# Side-chain swaps in an antibody Fv against a DUF4222 protein

A surface that mixes exposed backbone, aromatic rings and charged side chains poses an awkward chemical problem. A binder must cover the nonpolar parts while offering a partner to each polar group it takes out of water. The site considered here, on a DUF4222 domain-containing protein from the Klebsiella/Raoultella group, was such a surface. All structures and outcomes below were computed, so they are plausible predictions that no experiment has checked.

Target sequence: MFKLIQRGQVYADSHGWPVLIHSSDDKTVRYWRQGRINTASMDRFQNDFEPLSREEAHQIRAELEQSEHIKKLRAQRAA

Starting Fv: VH: QITLKESGPTLVKPTQTLTLTCTFSGFSLNSIGISISWIRQPPGKALEWLASIMGIGRKKYNPSLKSRLTVTKDTSKNQVVLTMTNMDPVDTATYYCARMDETDPGYWGQGTLVTVSS VL: DIQMTQSPSSLSTSVGDRVTITCRASQDVYKLDAWYQQKPGKAPKLLIYDTSKLHSGVASRFSGSGSGTDFTFTISSLQPEDVATYFCQQIYRMRWTFGQGTKLEIK

Predicted complex (target, then binder):
């Protein structure tokens, strides 16, 4: 299957950080990271970034939600 | 102040399983963009990366050692645990845990020497 | 995977001399992630990150440069406290690769 880089897909950068695809053209990919838009050349993006599967992206969200729940429980116990 | 510290046995017999714990403070592993990595260094030799885990649960392993390694986290305890099976004398090394983030990639624990000997 | 080839493997020179160490990546990379200093019995200390950025608290005599496959670490004027082993490091798709190290000694 050829890969099409589309808005809304989740990729990981070279260090493993998740990024959200904003847009792309034949020369560049724009993506959200920590609330800011970043740009990479298509060559760098294809070499360095990895797509995340729908399942992996779902698991990442679940881990974040569980972590926030535990933080809330700890804050209640300290009160 | 960010700190990391490795703990676990210092002597292991061949074929046994090594379990090391990295306990850290001064940051949360639950933040996007932070990972903990395990690196080892045999005496007098180069550093060798073993595994990494992100607070979001994403993991990577050194392909040459993947069948022997498991990394897990307990974010509520600020700990990351490395398990390495079927230890051999060639695995004798100092084992480090290290923190990586986008803005400050240079925090390492002091390391712990693990000797594998009969 | 990317391999990092570091040279020289050892170097002996005098206080005040300029020191140059190189790392070569097995393929083009966008940047070199780090240069570390390691003294016996100690964990590696980060000196340079993102090819050329000096880490907080690191002396200005240390610098880094390069692009593509060739990266250079420089000490502009060697000091006695710089006796150590130096390593380059790359991260590629979350995997870490280190150079084999350069042992730096003073004559």

Numbering is sequential along each chain. Binder residues carry the label VH or VL, and unlabelled residues belong to the target. Each round was compared with the baseline, the best design up to that point.

At the start, VH M100, VL D33 and VL I91 surrounded target H15, while VL R93 and VL M94 made backbone hydrogen bonds to S14. VH R58 and VH K60 formed salt bridges with E50, and VH E102 formed one with R33.

## Round 1: VH K60D + VL R93Y

VH K60D + VL R93Y ranked worse than the starting design. VH K60 had paired with E50, and VL R93 had rested against that same glutamate while hydrogen-bonding to the target backbone. The variant could not be placed reliably, so its contacts were unknown. An aspartate facing E50 would plausibly be repelled, although the tyrosine may have contributed.

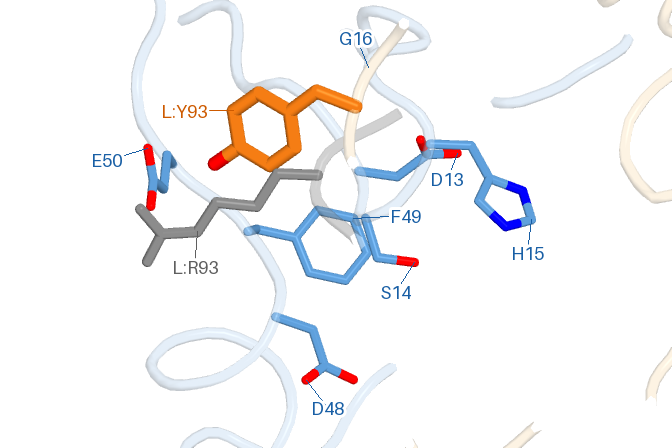
VL R93Y near target S14, D48 and E50, with the old side chain gray, the new one orange and target residues blue. In every panel, a dashed line is a polar contact in that particular model; the discussion ignores those that don't recur across predictions.

## Round 2: VH G57R + VL R93S

VH G57R + VL R93S came out behind in the prediction. VH G57 had made no lasting contact, whereas VL R93 had reached the backbone of Q46 and N47. Serine was probably too short to cover that stretch, but without a trustworthy pose neither swap could be singled out.

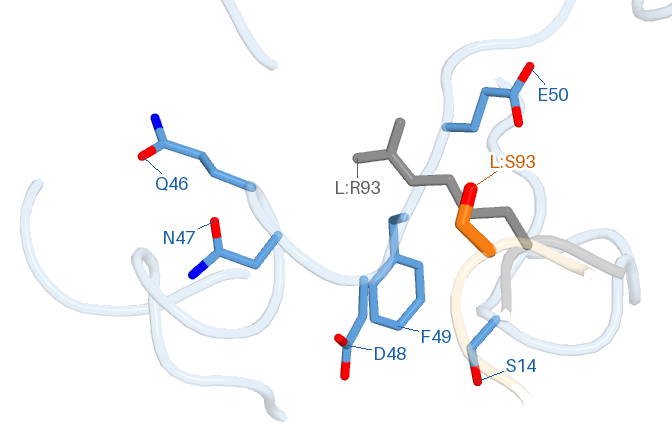
VL R93S beside target Q46, N47 and E50.

## Round 3: VH S31D + VH M54Q

Predicted affinity rose with VH S31D + VH M54Q, and the pair entered the baseline. VH M54 had lain against G16 and W17. Glutamine stayed against G16 and added a hydrogen bond to its backbone, the kind of partner an amide suits. VH position 31 had no steady contact before or after, and VH R58 traded its salt bridge with E56 for packing. The new hydrogen bond was the likeliest explanation, though it was not tested alone.

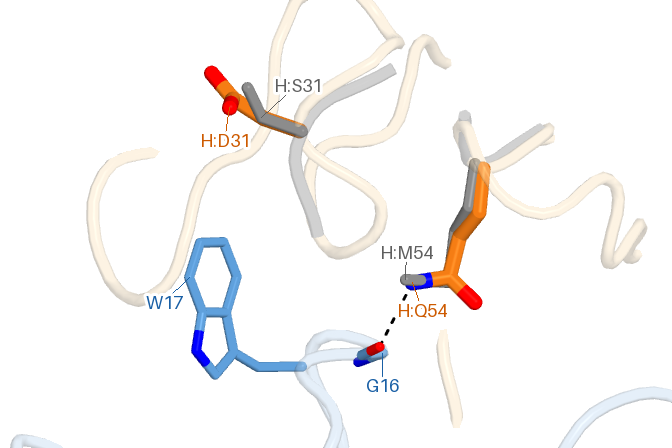
VH M54Q + VH S31D with target G16 and W17, the old binder laid onto the new pose.

## Round 4: VH I34L + VL I91L

VH I34L + VL I91L was predicted to be deleterious. VH I34 had packed against W17 in the baseline, but leucine only grazed it. At VL position 91, both residues touched H15. Moving a branch point changes shape without changing size, and here it may have loosened the fit around the tryptophan.

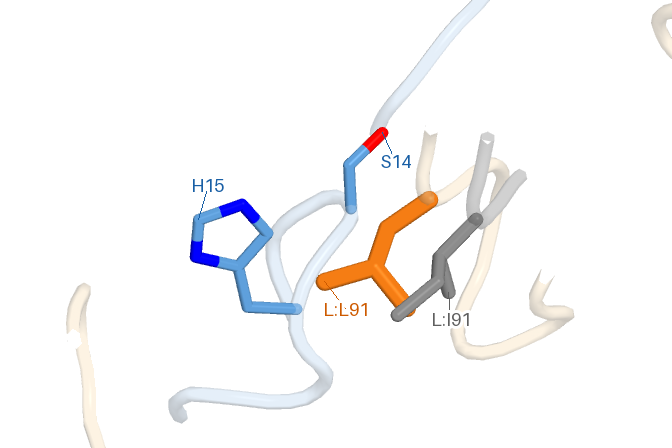
VL I91L next to target S14 and H15.

## Round 5: VH Q54M + VL M94K

VH Q54M + VL M94K ranked far worse. No dependable pose emerged. The first swap removed the amide that bonded to G16, and the second put a charge where methionine had covered that glycine. Earlier designs had docked with VH M54, which cast suspicion on the cost of burying the lysine.

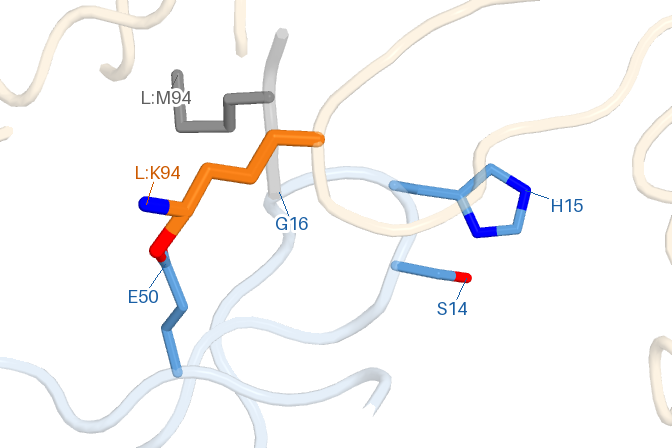
VL M94K alongside target S14, H15 and G16.

## Round 6: VH M100Y + VL R93L

VH M100Y + VL R93L came out ahead in the prediction and was carried forward. Tyrosine packed against H15 as methionine had, perhaps offering a better surface for its ring. Leucine gave up the arginine's hydrogen bonds to Q46 and N47, kept the backbone pairing with S14, and lay across D48 and E50. Elsewhere, VH I32 gained contact with W17 as VH E102 lost it. Better packing may have outweighed the lost bonds, but the credit could not be divided.

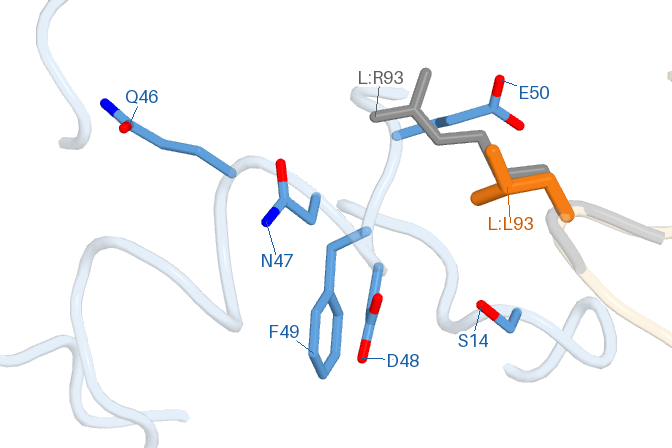
VL R93L among target S14, N47, D48 and E50.

## Round 7: VH G33N + VL L93R

VH G33N + VL L93R was predicted to be neutral, so the baseline stood. Where glycine had only brushed G16, W17 and P18, asparagine hydrogen-bonded to target R33. The arginine formed a salt bridge with E50. However, the pose shifted, and VH I32 left W17 and P18 for L64 and S67. The gains and losses apparently cancelled.

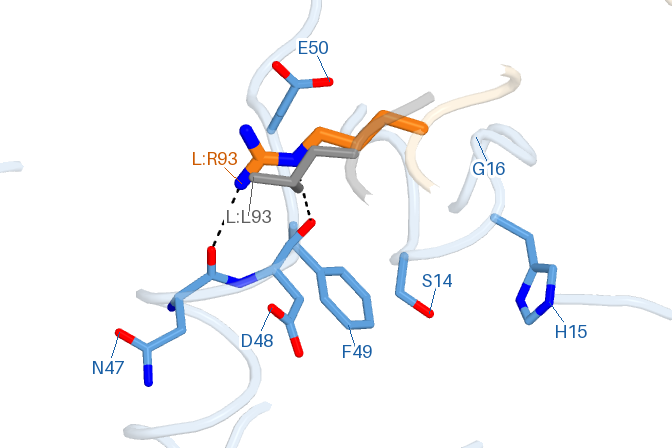
VL L93R with target S14, N47, D48 and E50.

## Round 8: VH E102I + VL Y30R

Predicted affinity fell with VH E102I + VL Y30R. The glutamate had bridged to R33 and hydrogen-bonded to Q34, despite sitting near the like charge of D13. Isoleucine offered only packing on W17. VL Y30 had both touched and hydrogen-bonded to R44, whereas arginine, possibly repelled, found no steady partner. Either loss could have mattered.

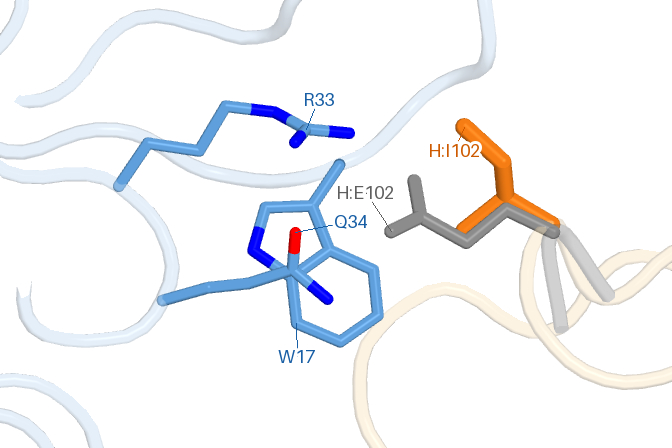
VH E102I near target W17, R33 and Q34.

## Round 9: VH I56H + VH K60Y

VH I56H + VH K60Y came out far behind in the prediction. VH I56 had packed against target L52 and I60, and histidine kept only the latter. Tyrosine scarcely reached E50, the lysine's salt-bridge partner. Losing a nonpolar contact and a charge pair together probably explained the drop, which a restored bridge from VH R58 to E56 did not offset.

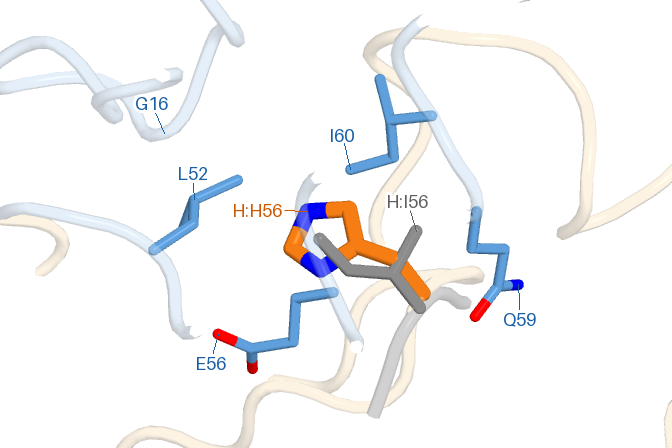
VH I56H beside target L52, E56 and I60.

## Round 10: VH K60A + VL L93Y

With VH K60A + VL L93Y, predicted affinity fell steeply. The binding geometry was left uncertain. Alanine could not replace the salt bridge to E50, and tyrosine may have been too bulky for the leucine's place against D48 and E50. Every replacement of VH K60 so far had fared poorly, though always alongside another swap.

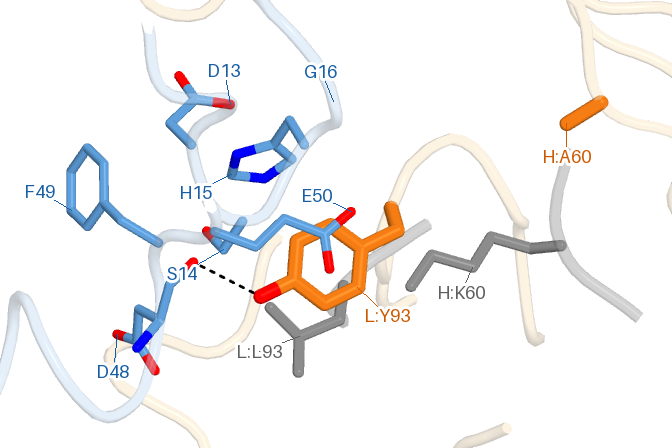
VL L93Y + VH K60A around target S14, D48 and E50.

## Round 11: VH G33V + VH G55Q

VH G33V + VH G55Q was predicted to be strongly deleterious. The glycines had made little or no contact, while valine packed against W17 and glutamine hydrogen-bonded to E63. Yet VH I32 lost W17, VH I56 lost L52, and VH E102 lost its bond to Q34. These exchanges did not readily explain so large a fall. Glycine permits backbone angles that other residues resist, so loop strain was one possibility.

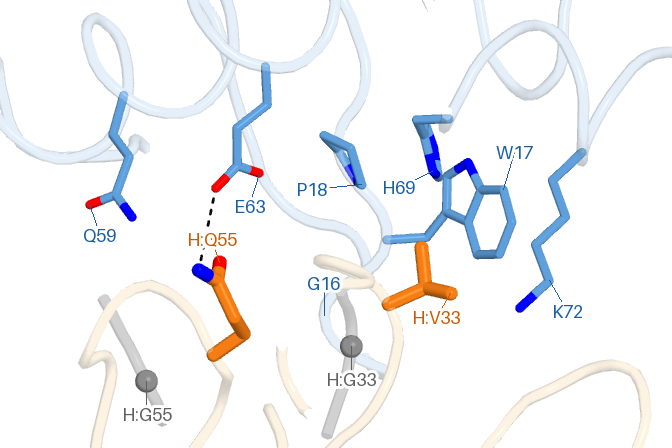
VH G33V + VH G55Q with target W17, P18 and E63.

## Round 12: VH E102I + VL Y92R

The design carrying VH E102I + VL Y92R ranked far worse. Isoleucine again forfeited the links to R33 and Q34, this time settling against H15. VL Y92 had hydrogen-bonded to D48 and the N47 backbone while packing on D48, and arginine replaced all of this with a salt bridge to D48. An exposed charge pair may have been a poor substitute for a fitted polar ring.

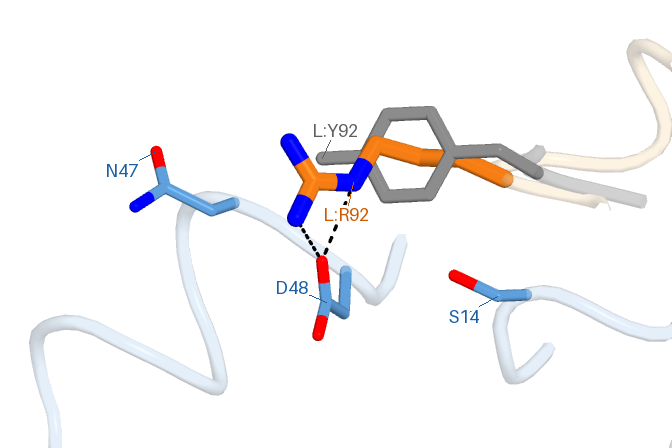
VL Y92R facing target N47 and D48.

## Round 13: VL D33H + VL M94W

Predicted affinity fell sharply with VL D33H + VL M94W. The aspartate had hydrogen-bonded to H15, and the methionine had lain against G16. No convincing arrangement was found for the variant. Both replacements were larger, so crowding of this target loop was a reasonable guess, as was the loss of an acidic partner for H15.

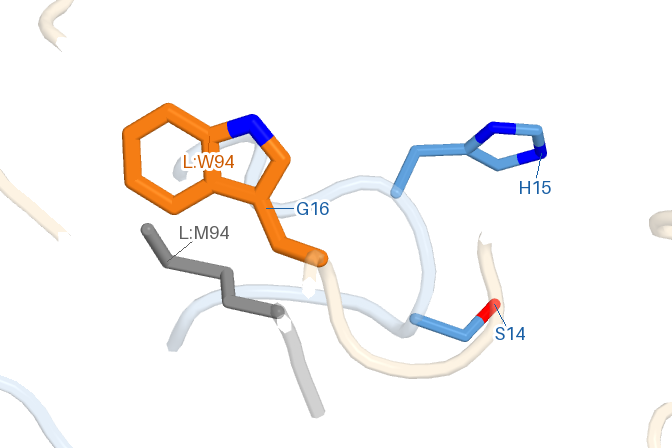
VL M94W by target S14, H15 and G16.

## Round 14: VL D33L + VL L93R

VL D33L + VL L93R finished far behind in the prediction. Leucine at VL position 33 lost the aspartate's hold on H15. The arginine bridged to E50, the pose shifted, and VH I32 left W17 and P18. Because the same arginine swap had been part of a neutral pair in round 7, the missing aspartate was the likelier cause.

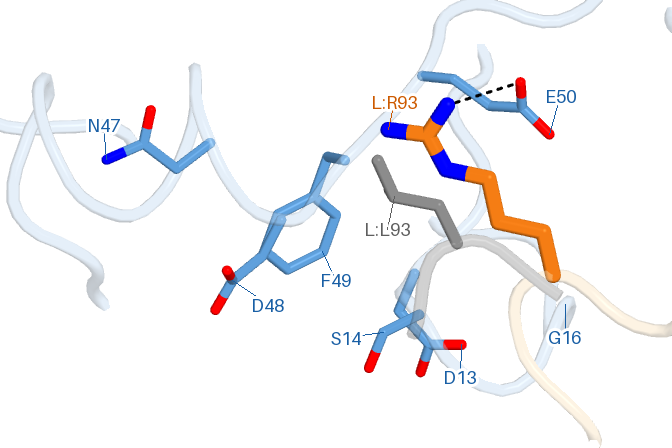
VL L93R near target S14, D48 and E50.

## Round 15: VL Q27N + VL Y92H

VL Q27N + VL Y92H was predicted to be beneficial and joined the baseline. Neither residue at VL position 27 engaged the target steadily. Histidine kept the tyrosine's contacts with N47 and D48, while neighbouring VL L93 gained packing on F49 and a further hydrogen bond to S14. Some contacts lapsed, including the bond from VL Y30 to R44. The smaller ring may have let its loop settle closer.

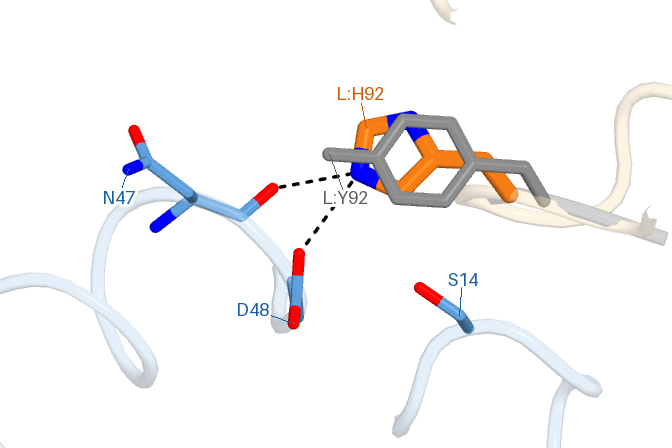
VL Y92H beside target S14, N47 and D48.

## Round 16: VH Y100F + VL L93I

VH Y100F + VL L93I ranked far worse than the new baseline. Phenylalanine still packed against H15. Isoleucine preserved the bonds to S14 and the contact with E50 but lost D48 and F49, suggesting that leucine's shape fitted better. The tyrosine hydroxyl might also have mattered, although no target contact showed why.

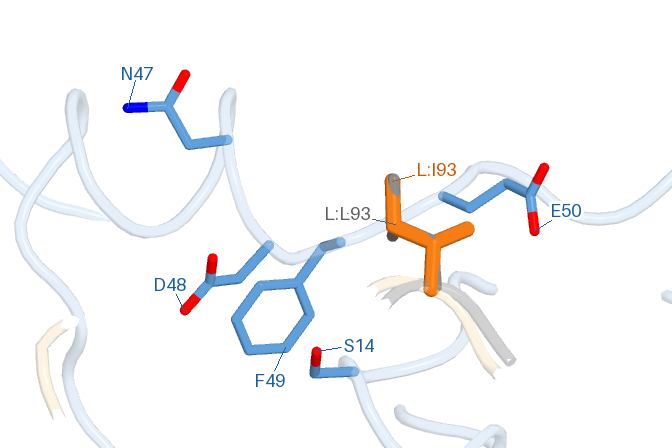
VL L93I with target D48, F49 and E50.

## Round 17: VH Y100L + VL H92Y

Predicted affinity fell with VH Y100L + VL H92Y. Leucine maintained contact with H15. The returning tyrosine bonded to the N47 backbone and packed on N47, but lacked the histidine's contacts with D48. That loss, or the removal of a ring beside H15, could have accounted for the result.

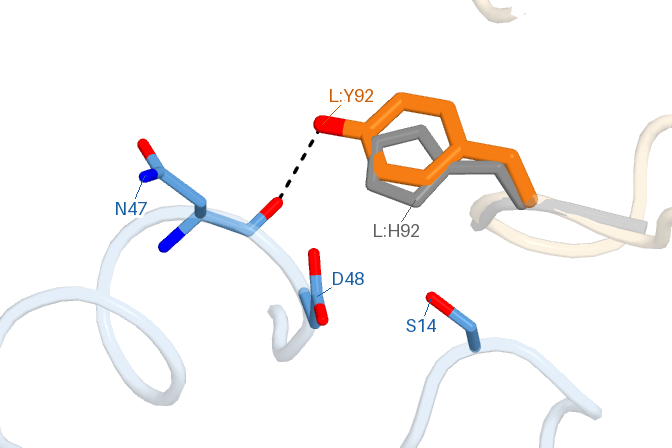
VL H92Y next to target S14, N47 and D48.

## The final design

The round 15 design was the best overall, ranking far better than the start with a confidently modelled interface. It carried VH S31D + VH M54Q + VH M100Y + VL Q27N + VL Y92H + VL R93L.

Final Fv: VH: QITLKESGPTLVKPTQTLTLTCTFSGFSLNDIGISISWIRQPPGKALEWLASIQGIGRKKYNPSLKSRLTVTKDTSKNQVVLTMTNMDPVDTATYYCARYDETDPGYWGQGTLVTVSS VL: DIQMTQSPSSLSTSVGDRVTITCRASNDVYKLDAWYQQKPGKAPKLLIYDTSKLHSGVASRFSGSGSGTDFTFTISSLQPEDVATYFCQQIHLMRWTFGQGTKLEIK

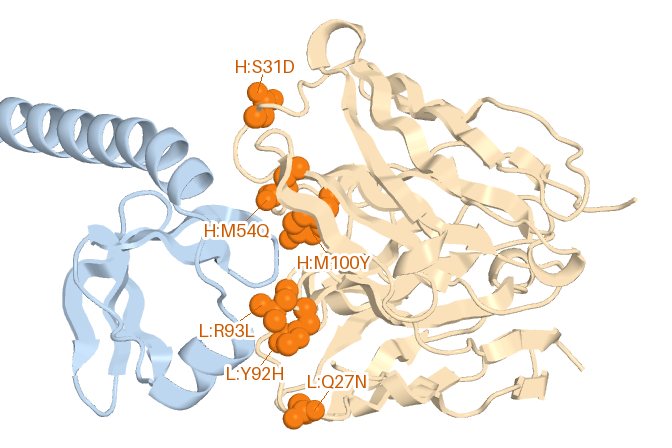
The whole final complex, with the target pale blue, the binder pale orange and side chains that differ from the start as orange spheres.

## What this target wants from a binder

Since swaps came in pairs, preferences at single positions remained inferences. The predictions favored a close fit around the target's S14 to P18 stretch. H15 was best served by an aspartate at VL 33, a tyrosine at VH 100 and an isoleucine at VL 91. G16 suited an amide at VH 54 and a methionine at VL 94, while VH I32 covered W17 and P18, and the backbone of VL 93 and VL 94 paired with S14.

Around that centre, they favored positive side chains at VH 58 and VH 60 for E50, and a glutamate at VH 102 for R33 and Q34. A compact polar ring, histidine, suited VL 92 beside N47 and D48, and leucine at VL 93 spanned D48 to E50.

The predictions disfavored removing the charged partners of H15, R33 or E50, putting charge or bulk at VL 94, and replacing the glycines at VH 33 and VH 55 together. Even exchanges between leucine and isoleucine appeared in losing pairs, and an added salt bridge or hydrogen bond was no guarantee of higher predicted affinity when existing contacts were lost.